Client: The target is a DUF1440 domain-containing protein: MGSTTPLGAVVRGLVAGAVGTLAMDALLYARYRHGGGQENWRRWEFSGDVHGWDDAPAPAQVGRRLVEGVFQRKLPDSRARLVNNITHWAYGIVAGASYGLLAGSTSKPRVSFGPLFGAGVWATGYVVLPPAGLYKQIWKYDRVTLAKDLSAHLLYGTTTAAAFAALARR
The starting design is an 84-residue minibinder: MTKKQKLMIKLIKLFIKHDSKQSNFFDFLIDNSDKIIDAVKDSDDDDDAVDDLLDALKSAKKNGKSDAFKVFLLLQKFFFSVIL

Co-folded model of the target and the binder:
């Protein structure tokens, strides 16, 4: 007893993914500041340095393709910042739903699933984004960059798993 | 909308429709495999991601839960192909 439907697992996963995204962004912001970044957290979190599509990072370009493809409309440059922020959070939240579907299908959701999940999310970016032209091939990144990125995703995955396990105990 | 986008929405609707009868996602996939296979076939999309998903669905229908994780992974590949 106490099991939830697949949709209930998705909802708990969505919430857990939001918690995980917040934890990851805290790490990324700390690294940003230690590396000499000068934006405050609010401006950094809301993509304050995105000025248009030409210099927009991967989340903005993914979101652009989704919105323009579904609605058959071109988005102006002024929307790149908003789309970047929404897509970043949506990706973390939706990936959490995917975790919820898997972990909710086990008899006991374990926090130890988190690092594997986080590594999987990290790996997916380097599989999916290069063919779309949004990332370089993984071997063209230096090892420190890859390791930092992996560690951020391990934190995301572990935090998501812990939050999901906490929600499942209710 | 593209054929892939329409398929994605149809699959989400099917998941929501049958949720109350299922204890977990893998049971959903197995118990509703025929409906899911029909939706994928009806999409008339010959993309590799859709073909791989269809093959995995047929395998999971035949072999049960041992192949359902592959369906999950290929659903994710398909959803990324819709986005990108």
């Amino acid at each position: 007893m106490g099991s939830t439907t697949p949709l209930g697992a998705v909802v708990r996963g969505l919430v857990a993914g939001a918690v995980g995204t917040l934890a990851m962004d805290a790490l990324l912001y700390a690294r940003y500041r230690h590396g000499g970044g000068q934006e405050n957290w609010r401006r950094w979190e809301f993509s304050g340095d995105v000025h248009g599509w030409d210099d927009a990072p991967a989340p903005a370009q993914v979101g652009r393709r989704l919105v323009e493809g579904v609605f058959q409309r071109k988005l102006p440059d002024s929307r790149a910042r908003l789309v970047n922020n929404i897509t970043h959070w949506a990706y973390g939240i939706v990936a959490g739903a995917s975790y919820g579907l898997l972990a909710g299908s086990t008899s006991k959701p374990r926090v130890s699933f988190g690092p594997l999940f986080g590594a999987g999310v990290w790996a997916t970016g380097y599989v999916v984004l290069p063919p779309a032209g949004l990332y370089k091939q993984i071997w063209k990144y230096d090892r420190v960059t890859l390791a930092k990125d992996l560690s951020a995703h391990l934190l995301y995955g572990t935090t998501t798993a812990a939050a999901f396990a906490a929600l499942a105990r209710r | 909308m593209t054929k892939k986008q329409k398929l994605m929405i149809k699959l989400i609707k099917l998941f929501i429709k049958h949720d109350s009868k299922q204890s977990n996602f893998f049971d959903f996939l197995i118990d509703n495999s025929d409906k899911i296979i029909d939706a994928v076939k009806d999409s008339d999309d010959d993309d590799d991601a859709v073909d791989d998903l269809l093959d995995a669905l047929k395998s999971a229908k035949k072999n049960g839960k041992s192949d359902a994780f592959k369906v999950f992974l290929l659903l994710q590949k398909f959803f990324f192909s819709v986005i990108l």
How does it sit on the target?

Consultant: Every structure and binding effect here is predicted, and none is an experimental result. Binder F15, in helix 1, rests against a nonpolar patch of target P6, L7, V10 and L101. In the following loop, D19 hydrogen-bonds to target T5 and the L7 backbone, while Q22 and N24 touch target P6 and S105, respectively. F25 and F26, in helix 2, cover target L101, L102 and S105.

Along binder helix 4, F69 meets target L102, F72 lies over target S98, L101 and L102, and Q76 hydrogen-bonds to that same serine. Farther on, F80 reaches target T124 and V128, and I83 and the terminal L84 meet target L66 and V62.

Client: Call the best design so far the baseline. How does trial 1, Q5M/Q22W/Q76H, compare?

Consultant: It ranks lower, and the binder can no longer be placed reliably. Tryptophan adds bulk beside target P6, and histidine may not reproduce Q76's hydrogen bond to target S98. Binder Q5 only grazes the target beforehand, but none of the mutations can be blamed individually.

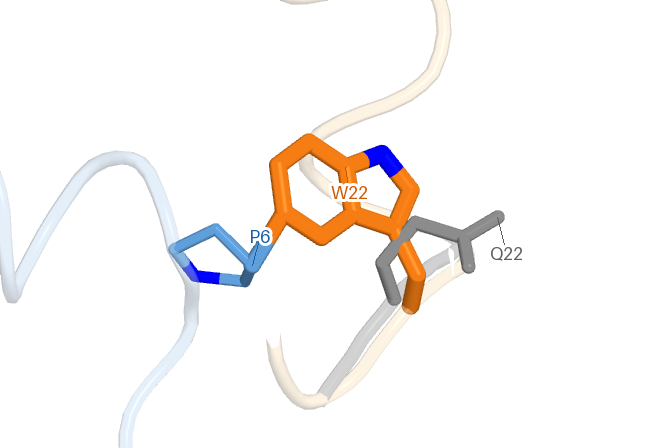
Q22W beside target P6, with the old side chain gray, the new one orange and the target blue. Here and below, any dashes link polar atoms that lie close in one sampled model; the text follows the consensus of the predictions, so the two can differ.

Client: What about trial 2, M1L/F80W/L84D?

Consultant: The calculation disfavors it, again with no dependable pose. Binder M1 has no regular contact to lose. A larger ring might crowd target T124 and V128, and a charged aspartate would suit target V62 poorly, though both explanations are inferences.

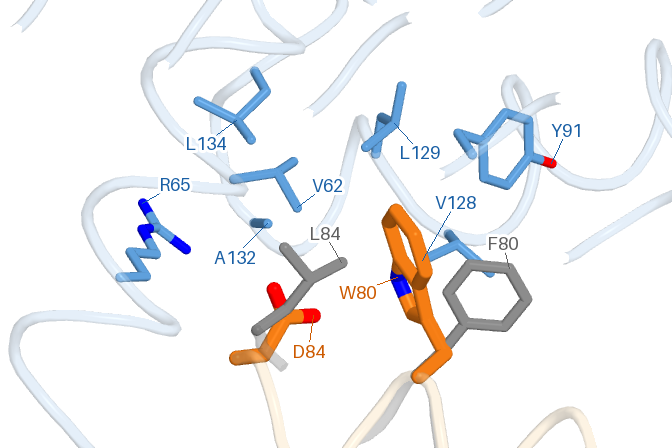
L84D and F80W laid onto the earlier pose, with target residues including V62, Y91, V128 and L129.

Client: And F72W alone, in trial 3?

Consultant: That is expected to help, and it enters the baseline. Tryptophan gives up phenylalanine's contact with target L101 but stays against S98 and L102, adding a hydrogen bond to the S98 backbone. Its ring NH offers a donor that phenylalanine lacks, which plausibly explains the gain. Binder F25 also picks up target P6.

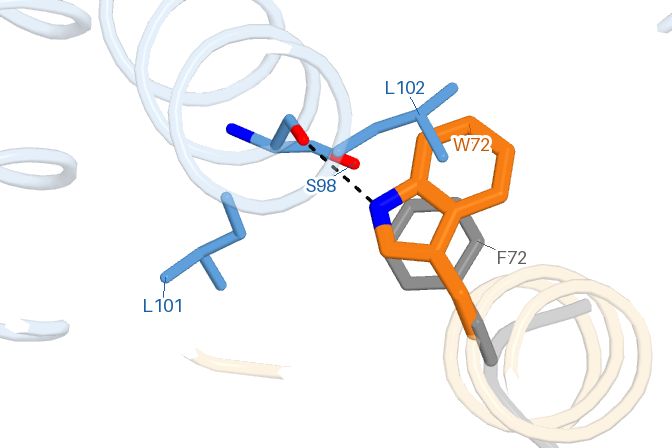
F72W with target S98, L101 and L102.

Client: Trial 4 lengthens a loop side chain with N24Q.

Consultant: It ranks lower. Either amide touches target S105, while far away binder I83 loses its packing against target L66. The local contacts do not explain the drop.

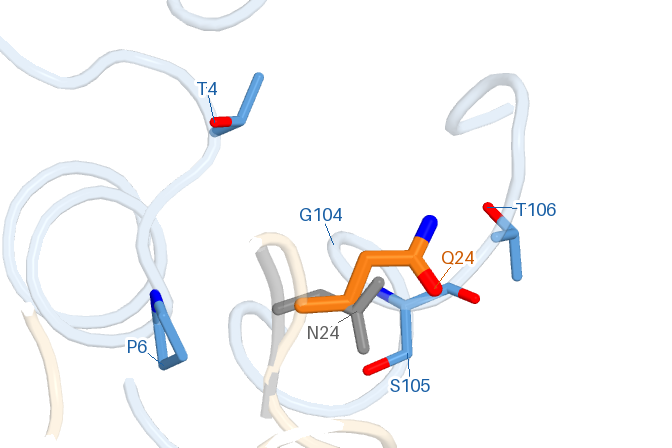
N24Q near target P6, G104 and S105.

Client: What does F25Y do in trial 5?

Consultant: It is expected to hurt. Tyrosine preserves the contact with target L101 and the backbone hydrogen bond to target S105, but loses target P6. The added hydroxyl may be awkward in these nonpolar surroundings.

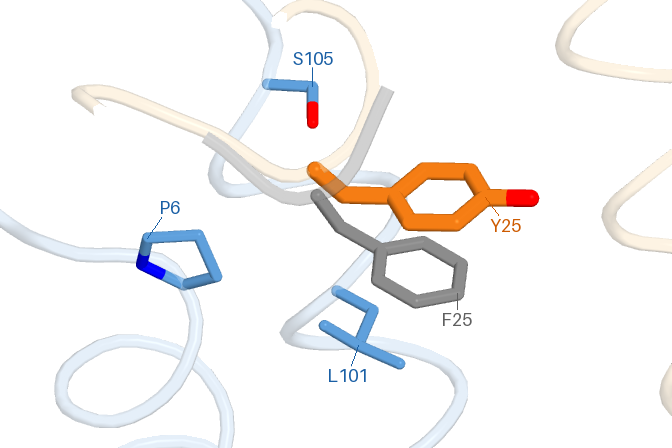
F25Y with target P6, L101 and S105.

Client: How does D19Q fare in trial 6?

Consultant: The calculation strongly favors it, so the baseline becomes D19Q/F72W. Both residues touch target P6 and L7 and bond to the L7 backbone. Glutamine also restores the hydrogen bond to target T5, which aspartate makes in the starting design but lacks after F72W. A longer, neutral amide may serve both partners more easily. Binder F25 loses target P6 here too, so that contact appears dispensable.

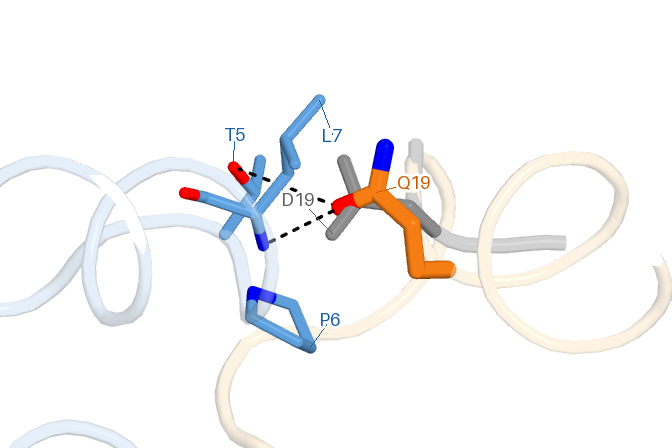
D19Q beside target T5, P6 and L7.

Client: Trial 7 combines Q19N/N24P/W72F.

Consultant: It ranks far lower, and its placement is uncertain. Asparagine shortens the reach toward target T5, proline constrains the loop by target S105, and phenylalanine cannot form the hydrogen bonds W72 now makes to the backbone and side chain of target S98. Any of these could contribute.

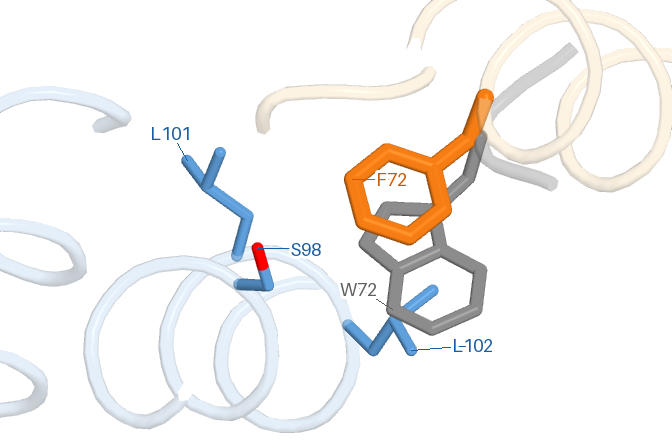
W72F with target S98, L101 and L102.

Client: In trial 8, F15I exchanges one hydrophobic residue for another. What happens?

Consultant: The exchange is disfavored. Phenylalanine spans target P6, L7, V10 and L101, whereas isoleucine holds no consistent contact, probably because its shorter, branched side chain cannot reach. Binder S23 gains a backbone hydrogen bond with target T4, and F25 regains target P6, without making up the difference.

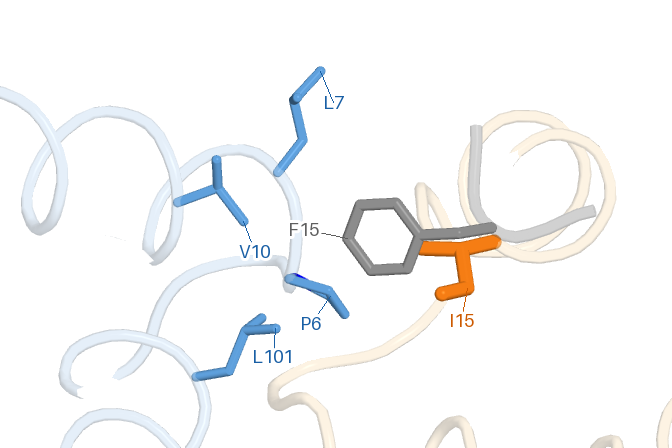
F15I with target P6, L7, V10 and L101.

Client: And D44G in trial 9?

Consultant: The ranking is essentially unchanged, and the baseline keeps D44. Neither residue at this loop position engages the target steadily, which fits the outcome.

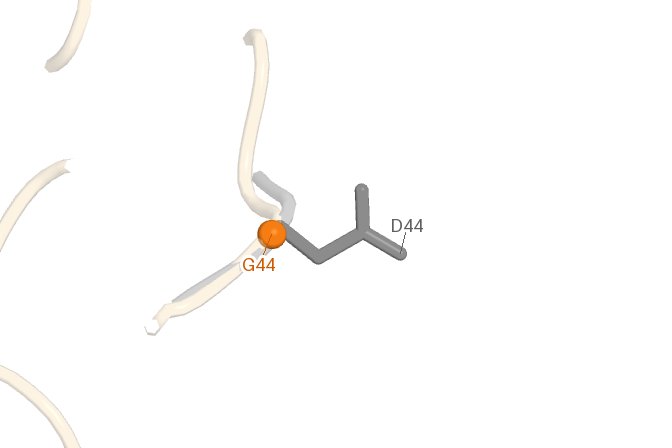
D44G, with no target residue close enough to draw.

Client: Trial 10 tries N24S.

Consultant: It comes out about level, so N24 stays. Serine touches target S105 as asparagine does. Taken with N24Q, this suggests the position accepts a smaller polar side chain more readily than a longer one.

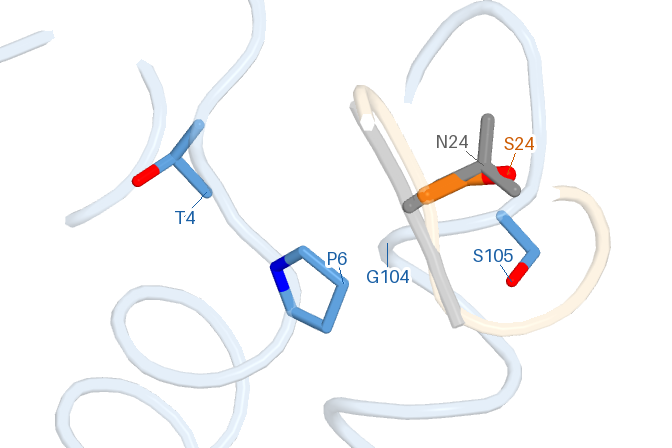
N24S near target T4, P6, G104 and S105.

Client: What follows from F25G in trial 11?

Consultant: It is expected to hurt greatly, and no reliable pose emerges. Glycine removes the ring lying against target L101 and may loosen helix 2. It could in principle still make the backbone hydrogen bond to target S105, so the side chain seems to matter.

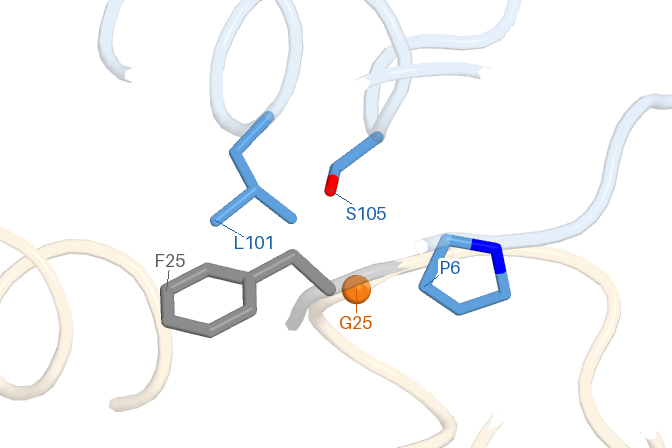
F25G with target P6, L101 and S105.

Client: Where does trial 12, Q5F, land?

Consultant: Roughly even with the baseline, and it is not adopted. Glutamine in helix 1 just brushes target V70, and phenylalanine finds no lasting partner. Binder Q22 also slips off target P6, at no evident cost.

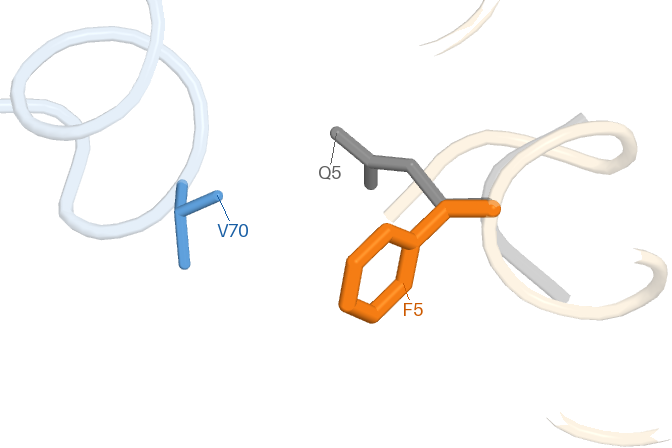
Q5F with target V70.

Client: Trial 13 is Q19F/F26A/W72L.

Consultant: The calculation strongly disfavors this set and cannot settle on a pose. The new side chains at 19 and 72 cannot hydrogen-bond to target T5, L7 or S98, and alanine removes the ring covering target L102 and S105. Their separate costs remain unknown.

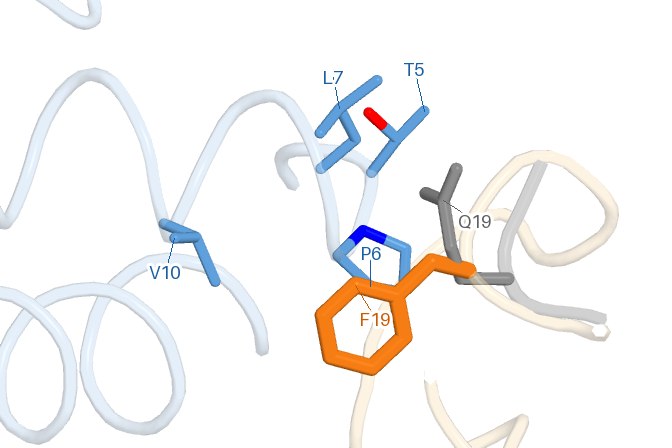
Q19F near target T5, P6, L7 and V10.

Client: How about Q22H/Q76N/I83V in trial 14?

Consultant: It ranks higher, and all three join the baseline. Histidine retains the contact with target P6, and the shorter asparagine still hydrogen-bonds to target S98. Position 83 stays marginal, skimming target V62 before and L66 after. Such similar contacts neither explain the gain nor single out a mutation.

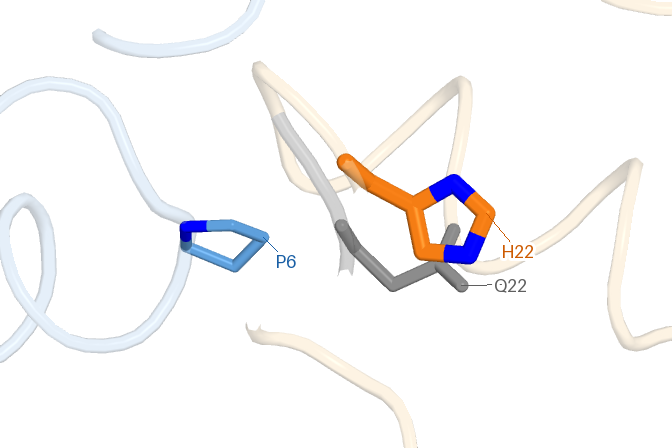
Q22H beside target P6.

Client: Trial 15 makes F26N.

Consultant: That ranks much lower. Phenylalanine lies against target L102 and S105, with its backbone bonded to the serine, while asparagine keeps only a glancing touch on S105. A small polar group probably cannot cover the leucine or hold the backbone in position.

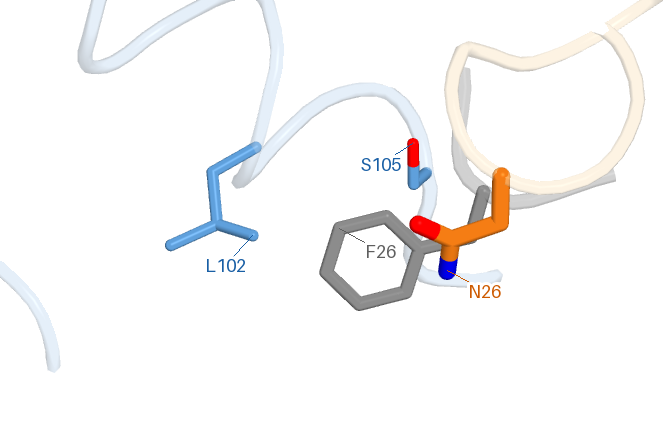
F26N with target L102 and S105.

Client: Trial 16 applies D44G to the current baseline. What is the result?

Consultant: It makes no appreciable difference and is left out. With either aspartate or glycine, this position remains away from the interface.

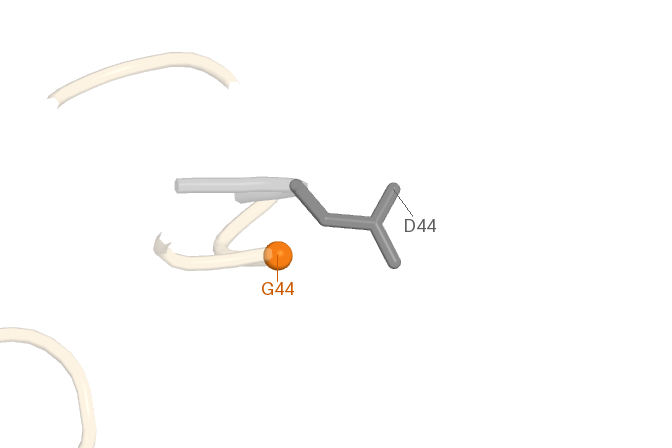
D44G, with no target residue near enough to show.

Client: Which design is best overall?

Consultant: The one carrying D19Q/Q22H/F72W/Q76N/I83V, which ranks far above the start and has a confidently predicted interface: MTKKQKLMIKLIKLFIKHQSKHSNFFDFLIDNSDKIIDAVKDSDDDDDAVDDLLDALKSAKKNGKSDAFKVWLLLNKFFFSVVL

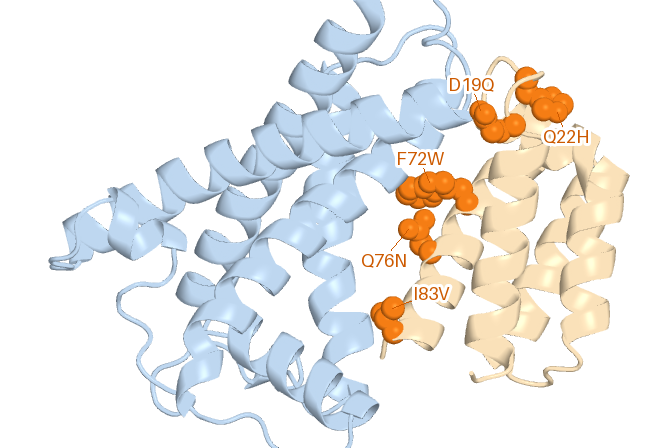
The final complex, with the target pale blue, the binder pale orange and the side chains that differ from the start as orange spheres.

Client: So what does this target want from a binder?

Consultant: The predictions favor aromatic rings over its nonpolar surface, with well-placed hydrogen bonds alongside. Phenylalanines at binder 15, 25 and 26 cover the region around target P6, L7, V10, L101 and L102. Glutamine at 19 is preferred to aspartate for reaching target T5 and the L7 backbone, and tryptophan at 72 combines packing with hydrogen bonding at target S98.

Binder H22, N76 and V83 are supported only as a group, with the amide at 76 also bonding to target S98. In the final model, binder F69 meets target L102, while F80 and L84 cover target Y91, T124, V128 and L129. Hydrophobic residues look appropriate there, though no trial isolates them.

The predictions argue against shrinking the rings at 15, 25 or 26, adding a hydroxyl at 25, or lengthening 24 to glutamine, where asparagine or serine suffices. Q5F and D44G, at the edge of the interface and outside it, are expected to offer little.